# Editing an antibody Fv against acylphosphatase

The target is acylphosphatase from Hyphomicrobiales: MTDNATKTTFRFSGRLSPQSFRALAENRAARLALQIDILTLDERAAEIRVHGPEALIGAFEMALSLGPYDCMILDIATSPA

The starting Fv, with VH and VL each numbered sequentially: VH: EVQLVQSGAEVKKPGSSVKVSCKASGGALSIFLYSWVRQAPGQGLEWMGVILPIRGIINYAQKFQGRVTITADESTSTAYMELSSLRSEDTAVYYCARDDGKSESYGALVYWGQGTLVTVSS VL: NFMLTQPHSVSESPGKTVTISCTRSSGNIGYEYVQWYQQRPGSAPTTVIYDDDERPSGVPDRFSGSIDSSSNSASLTISGLKTEDEADYYCQSLDLSGFLIVFGGGTKLTVL

The predicted pose of the binder on its target:
Amino acid sequence: MTDNATKTTFRFSGRLSPQSFRALAENRAARLALQIDILTLDERAAEIRVHGPEALIGAFEMALSLGPYDCMILDIATSPA
Amino acid sequence: EVQLVQSGAEVKKPGSSVKVSCKASGGALSIFLYSWVRQAPGQGLEWMGVILPIRGIINYAQKFQGRVTITADESTSTAYMELSSLRSEDTAVYYCARDDGKSESYGALVYWGQGTLVTVSS
Amino acid sequence: NFMLTQPHSVSESPGKTVTISCTRSSGNIGYEYVQWYQQRPGSAPTTVIYDDDERPSGVPDRFSGSIDSSSNSASLTISGLKTEDEADYYCQSLDLSGFLIVFGGGTKLTVL
């Protein structure tokens, strides 16, 4: 049990390629050793719940905000799980 | 193929500013990350900052915060780096560098400009 | 907020294999990708490895990259050394949460 682990839900809104965005989310989560649940994902938005250390969740958010080049992220909403 | 062509060498006095340009061939500037990296004589590579124009992202290394300004002009496909309050320690070759759009690292510097020597002397 | 430490110099004979290390001082090297750059005297750097182990087009397959999580390090391996490989080599990584790019101090490779 880590003292810094938390859950955060992100909603990334904009213009998304769902396959590319899912691949980025899963690859970054695996690399950062984060657990994620992709709750919704379509061409306008992705809602992703993330569990792990707060600093690594921050790195995840940054990576997805930059997006793959076939996605444009216009807004990010954050809520506690 | 992308080429990054930088402005020519400059000789500057201490306390002045320098603005180095980096023109990208092939037109599309706004969707790529552009970094500025410098190298003092006999020294290693030192990252200065980055711009991603389409997202409005600009970030600077702490060492240069307050002295460096990185901008982009999408109409001319040109990135700029301006360093103010120059000192002799700022004598270096200044490079611009860009990703290739295929890297997930966001920090991979695949294309490099030829470098711009800035000499700061009295 | 971290450093990348490289040996100052390495040398090896033509046809042999050399490995250049890059050790990260804090944080997990496996969390962020590592790049390797080659720089000949008087020239701009060029990328020889990106994303830990990927080669850009035109880079020979005798250049390879790897990550060792147990020693918190990355390695550039050059097999079949040629005299043209004589150069300075830099590793690079980042802290994406703060978007901070960090270079190693560089390694001078001499091919004898």
């Amino acid at each position: 049990m880590t003292d810094n682990a938390t859950k955060t839900t992100f909603r990334f809104s904009g213009r998304l390629s769902p396959q590319s965005f899912r691949a980025l989310a899963e690859n970054r989560a695996a690399r950062l050793a984060l657990q994620i649940d992709i709750l919704t994902l379509d061409e306008r938005a992705a809602e992703i719940r993330v569990h792990g250390p707060e600093a690594l969740i921050g790195a995840f958010e940054m990576a997805l905000s930059l997006g793959p080049y076939d996605c444009m992220i216009l807004d990010i909403a954050t809520s506690p799980a | 193929e992308v080429q990054l062509v930088q402005s020519g060498a400059e000789v500057k006095k201490p306390g002045s500013s320098v603005k180095v340009s980096c023109k990208a061939s092939g037109g599309a500037l706004s969707i790529f990350l552009y970094s500025w990296v410098r190298q003092a004589p006999g020294q290693g590579l030192e990252w200065m900052g980055v711009i991603l124009p389409i997202r409005g992202i600009i970030n600077y290394a702490q060492k240069f915060q307050g002295r460096v300004t990185i901008t982009a002009d999408e109409s001319t496909s040109t990135a700029y780096m301006e360093l103010s309050s120059l000192r002799s320690e700022d004598t270096a070759v200044y490079y611009c560098a860009r990703d290739d759009g295929k890297s997930e690292s966001y920090g991979a510097l695949v294309y490099w400009g030829q470098g711009t020597l800035v000499t700061v002397s009295s | 907020n971290f450093m990348l430490t490289q040996p100052h110099s390495v040398s090896e004979s033509p046809g042999k294999t050399v490995t250049i290390s890059c050790t990260r001082s804090s944080g997990n090297i496996g969390y962020e990708y590592v790049q390797w750059y080659q720089q000949r005297p008087g020239s701009a750097p060029t990328t020889v490895i990106y994303d830990d182990d990927e080669r850009p087009s035109g880079v020979p397959d005798r250049f390879s990259g790897s990550i060792d999580s147990s020693s918190n390090s990355a390695s550039l391996t050059i097999s079949g050394l040629k005299t043209e490989d004589e150069a300075d080599y830099y590793c690079q990584s980042l802290d994406l949460s703060g978007f901070l790019i960090v270079f190693g101090g560089g390694t001078k490779l001499t091919v004898l």

The structures and binding effects described here all come from prediction, not measurement.

## Round 1

The edits are VH I31S and VL S97L. VH I31 only grazes target Y69, and VL S97 rests against target A59.

Predicted binding worsens, so the starting Fv remains the working design. The variant cannot be placed reliably on the target, which leaves no contacts to explain the loss.

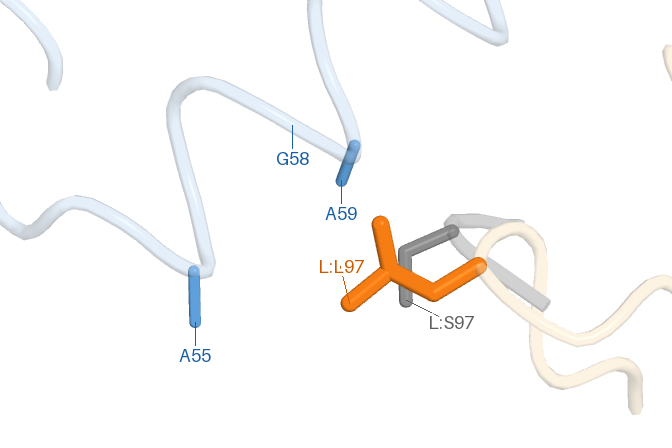
VL S97L beside target A55, G58 and A59, with the old side chain gray, the new one orange and the target's residues blue. Here and below, any dashes link polar atoms that lie close in one sampled model; the text counts only contacts that most of the models share.

## Round 2

VH I31S/G101P and VL S97L repeat that pair and add a proline in CDR-H3, where VH G101 just brushes target Y69.

This variant is likely to bind about as well as the working design and is not kept. VH P101 and VH Y106 now lie against target Y69, and VL L97 meets target A59. Only the proline differs from round 1, so it accounts for the recovery, perhaps by stiffening the loop and offering the tyrosine a nonpolar surface.

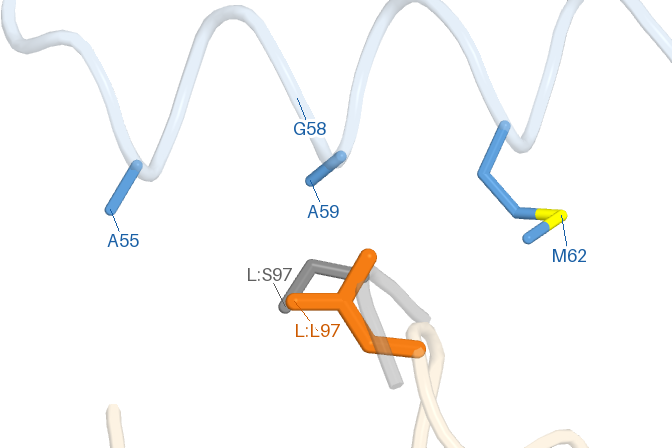
VL S97L near target A55, G58, A59 and M62.

## Round 3

Next is VH I54Y/Y106M. VH I54 scarcely reaches target M72, while VH Y106 leans on target L66 and hydrogen-bonds to the target's G67 backbone.

With both in place, the binder is predicted to match the working design, which stays. VH Y54 covers target M72, I73 and L74 and bonds to the I73 backbone. VH M106 contacts target A63 and L66, and VH G101 gains a backbone hydrogen bond with target Y69. These gains may offset the lost hydroxyl at VH 106.

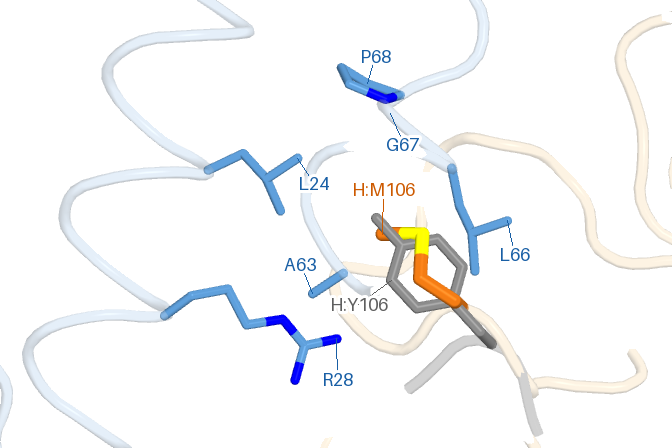
VH Y106M among target L24, R28, A63, L66 and G67.

## Round 4

VH D100V comes with VL Y31M/E32W. VH D100 skims target Y69, VL Y31 sits on target L32 and L56, and VL E32 forms a salt bridge with target R28.

Modelled binding after these edits is reduced, and they are dropped. No dependable complex emerges, though losing the tyrosine's packing or the acid facing target R28 could plausibly contribute.

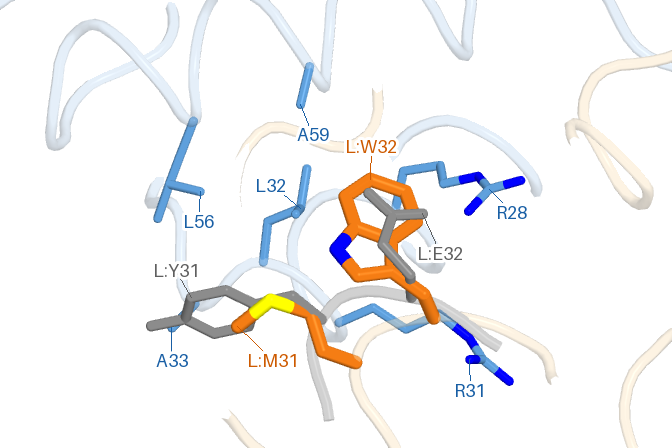
VL Y31M/E32W facing target R28, R31, L32 and L56.

## Round 5

This round combines VH L52F/G101P with VL G30T. VH L52 and VH G101 make glancing contact with target L66 and Y69, respectively, and the VL G30 backbone hydrogen-bonds to target R31.

Predicted binding improves, and this becomes the working design. VH F52 presses against target L66, VL T30 keeps the backbone bond, and VH P101 only grazes target Y69. VH R55 also engages the side chain and backbone of target L66, and VL Y33 bonds to target N27. Fuller burial of the leucine may help, but no edit is isolated.

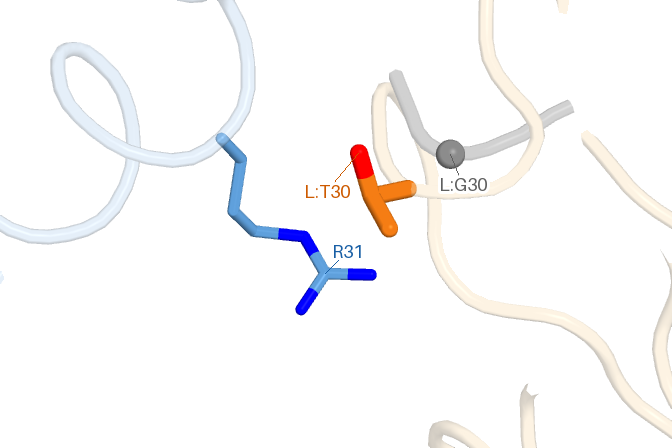
VL G30T next to target R31.

## Round 6

VL E32D/S97L shortens the acid paired with target R28 and enlarges the side chain resting on target A59.

The variant is expected to bind more avidly than the working design and replaces it. VL D32 keeps the salt bridge and adds a hydrogen bond between its backbone and target R31, whose own backbone now bonds to VL T30. VL L97 lies over target G58. The shorter acid may draw CDR-L1 closer, although the leucine could share the credit.

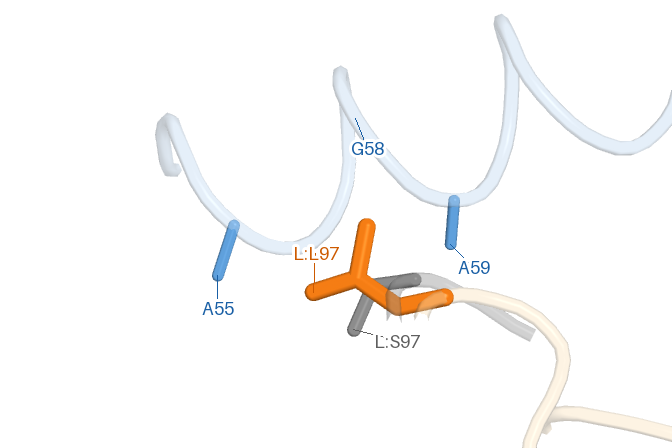
VL S97L alongside target A55, G58 and A59.

## Round 7

The edits are VH Y106N and VL T30R/F99W. VH Y106 nestles against target A63, L66 and G67, bonding to the A63 and G67 backbones. VL T30 hydrogen-bonds with target R31, and VL F99 contacts target L66.

With these in place, the binder is predicted to fall far short of the working design and is discarded. VH N106 retains only target L66, which VH R55 releases, while VL W99 spans target M62 and L66. VL R30 keeps its backbone bond but puts a positive charge near target R31. Repulsion may therefore compound the lost packing.

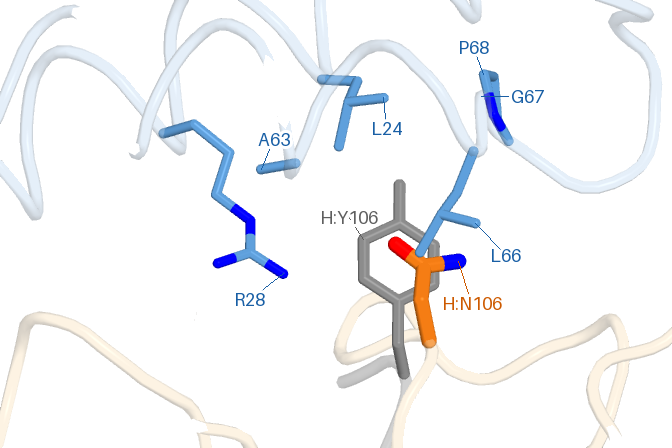
VH Y106N amid target R28, A63, L66 and G67.

## Round 8

VH I31E/E104S/Y106K follows. VH I31 has no lasting contact, the VH E104 backbone bonds to target R28, and VH Y106 engages target A63, L66 and G67.

Computed binding is essentially unchanged, and the working design stands. VH E31 stays free, VH S104 keeps the backbone bond, and VH K106 touches target L66. Lysine's long aliphatic stem may partly substitute for the ring, and the tyrosine's hydrogen bonds appear dispensable here.

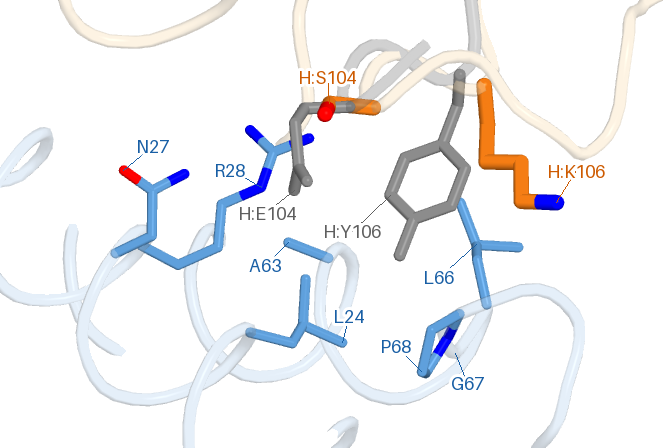
VH E104S/Y106K near target N27, R28, A63, L66 and G67.

## Round 9

VH F32L joins VL Y31R/L96I. VH F32 has no steady partner, VL Y31 covers target L32 and L56, and VL L96 fits against target A59, M62 and A63.

Predicted binding worsens, so none is carried forward. VL I96 keeps the same partners and VH L32 reaches target Y69, but VL R31 trades target L56 for A59. The VL links to target R28 and N27 disappear, and VH F52 shifts from target L66 to Y69. A charged side chain probably suits the target's leucine patch less well than an aromatic ring.

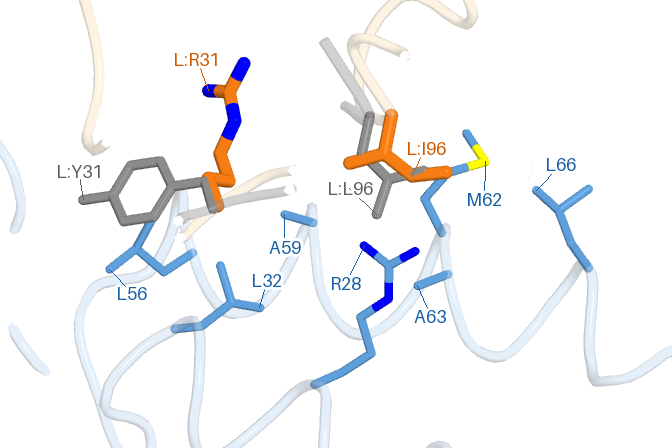
VL Y31R/L96I against target L32, L56, A59, M62 and A63.

## Round 10

Here VH R55K accompanies VL L96I. VH R55 lies along target L66 and bonds to the target's L66 and C71 backbones, while VL L96 contacts target A59, M62 and A63.

The variant is likely to bind about as well as the working design, which is retained. VH K55 holds target L66 but not C71, and VL I96 preserves its packing, so both seem adequate substitutes. VL D32 loses its bonds to target R28 and R31, suggesting that the salt bridge is not essential.

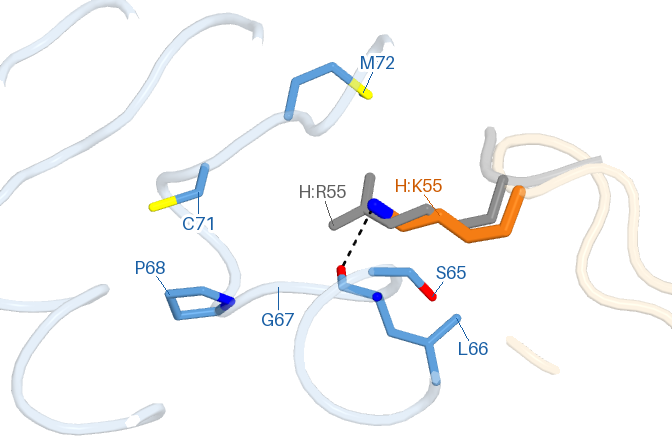
VH R55K beside target S65, L66, P68 and C71.

## Round 11

The edits are VH F32Y and VL T30D/L96S. VH F32 makes no persistent contact, VL T30 bonds with target R31, and VL L96 covers target A59, M62 and A63.

With these in place, the binder is predicted to underperform the working design by a wide margin and is set aside. Its binding position is uncertain. Serine would leave a nonpolar patch poorly covered, but that cannot be separated from the other changes.

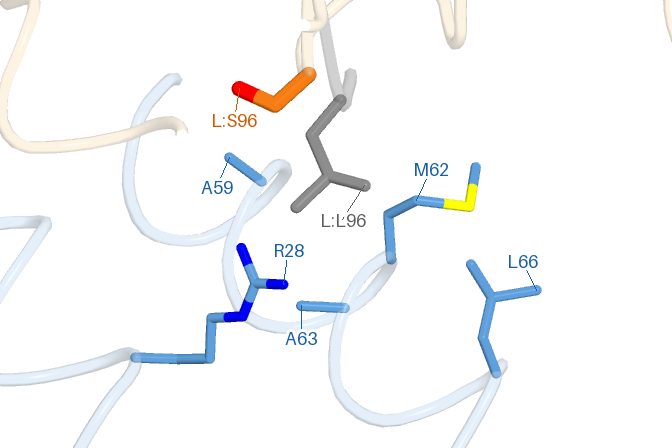
VL L96S, with the variant laid onto the earlier design's pose, near target A59, M62 and A63.

## Round 12

VH I31R/E104K comes with VL L97A. VH I31 is unengaged, the VH E104 backbone bonds to target R28, and VL L97 rests on target G58.

Modelled binding remains about the same, and the edits are not adopted. VH R31 bonds to the target's Y69 backbone, VH K104 keeps its backbone bond, and VL A97 meets target A59. VH 104 probably tolerates charge reversal because its contact runs through the main chain.

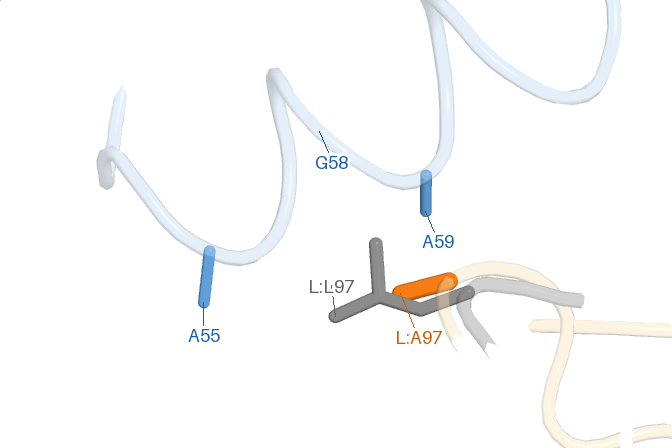
VL L97A next to target A55, G58 and A59.

## Round 13

VH P101G and VL Y31I/D32E restore two starting residues and replace a tyrosine. VH P101 lies against target Y69, VL Y31 covers target L32 and L56, and VL D32 links to target R28 and R31.

Predicted binding worsens sharply, and the working design stays. There is no trustworthy complex to inspect. A looser CDR-H3 and a poorer CDR-L1 fit are both reasonable guesses.

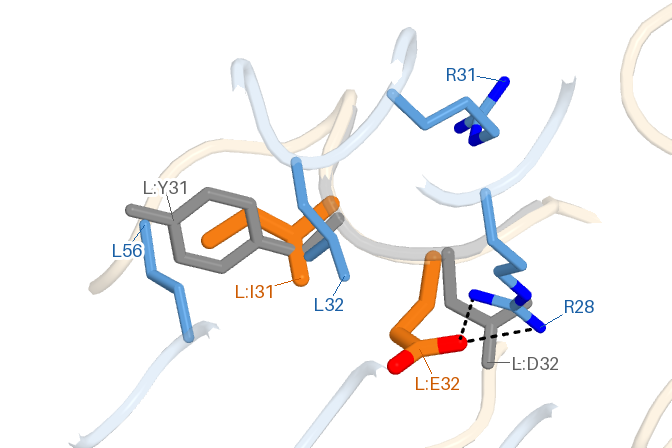
VL Y31I/D32E opposite target R28, R31, L32 and L56.

## Round 14

Next are VH R55F and VL T30D/D32Q. VH R55 bonds to the target's L66 and C71 backbones, both VL residues bond to target R31, and VL D32 pairs with target R28.

The variant is expected to bind far less avidly than the working design and is dropped. VH F55, whose ring cannot donate hydrogen bonds, merely brushes target S65, L66 and I73. VL D30 keeps its backbone bond, VL Q32 replaces the salt bridge with a hydrogen bond, and VH Y106 loses its bonds to target A63 and G67. Weakened polar contacts on both chains probably add up.

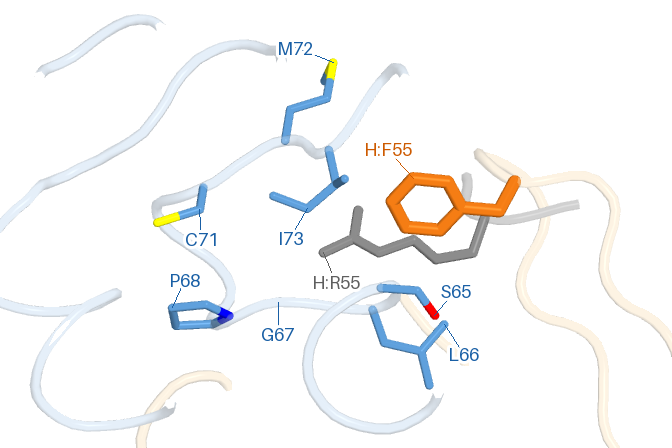
VH R55F near target S65, L66, C71 and I73.

## Round 15

VH I31S/I57L is paired with VL N28S. VH I57 lightly touches target L66, and neither VH I31 nor VL N28 has a steady partner.

With these in place, the binder is predicted to outperform the working design and takes its place. VH S31 grazes target Y69, VH L57 grazes target L66, and VL S28 remains free. VH R55 gains a bond to the target's P68 backbone, but VH F52 leaves target L66 and VL T30 loses its bond to the target's R31 backbone. These contacts do not clearly explain the gain.

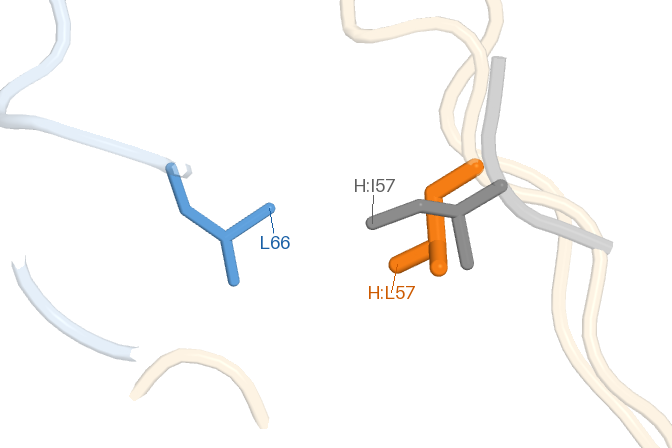
VH I57L beside target L66.

## Round 16

The edits are VH L57I/D99G and VL Y33A. VH L57 skims target L66, VH D99 hydrogen-bonds to target Y69, and VL Y33 bonds to target N27 while lying against target R31.

Computed binding is reduced, and the edits are not kept. VH G99 and VL A33 hardly reach target Y69 and R31, respectively, and their predecessors' hydrogen bonds are gone. VH I57 now meets target L66, and VH E104 forms a salt bridge with target R31, but apparently neither makes up for the trimmed side chains.

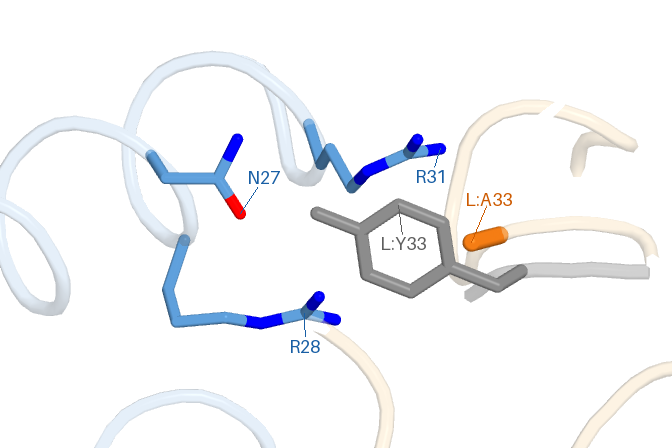
VL Y33A facing target N27, R28 and R31.

## What the target wants

The best design comes from round 15 and carries VH I31S/L52F/I57L/G101P and VL N28S/G30T/E32D/S97L. Its interface is confidently modelled, and its predicted binding is far better than the starting Fv's.

Its sequence is: VH: EVQLVQSGAEVKKPGSSVKVSCKASGGALSSFLYSWVRQAPGQGLEWMGVIFPIRGLINYAQKFQGRVTITADESTSTAYMELSSLRSEDTAVYYCARDDPKSESYGALVYWGQGTLVTVSS VL: NFMLTQPHSVSESPGKTVTISCTRSSGSITYDYVQWYQQRPGSAPTTVIYDDDERPSGVPDRFSGSIDSSSNSASLTISGLKTEDEADYYCQSLDLLGFLIVFGGGTKLTVL

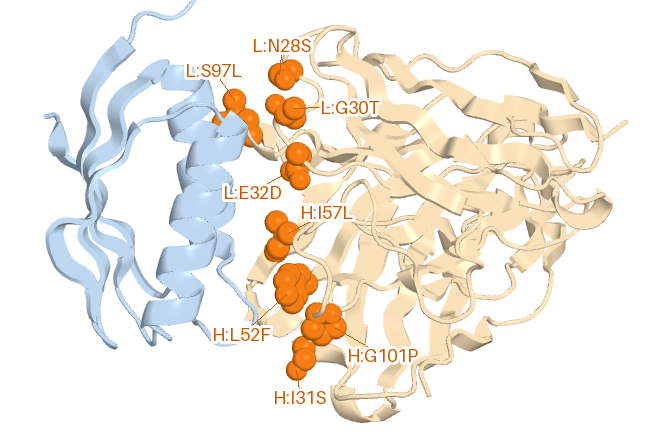
The whole final complex, with the target pale blue, the binder pale orange and the side chains that differ from the start as orange spheres.

On VL, the predictions favor tyrosine at 31 over target L32 and L56, and tyrosine at 33 against target N27 and R31. Aspartates at VL 32 and 52 complement target R28 and R31, although VL 52 is never varied. Leucine or isoleucine at VL 96 suits target A59, M62 and A63, with VL F99 covering target L66.

On VH, they favor a long, basic hydrogen-bond donor at 55 for the backbone around target L66, with aspartate at 99 and proline at 101 against target Y69. VH 106 suits tyrosine, though variants with methionine or lysine hold level. VH 31, VH 104 and VL 97 appear permissive.

The predictions argue against a charge at VL 30, replacing the tyrosine at VL 31 or 33, removing the acid at VL 32, phenylalanine at VH 55, and short polar residues at VL 96 or VH 106. Each of these comes bundled with other edits, so its individual cost remains an inference.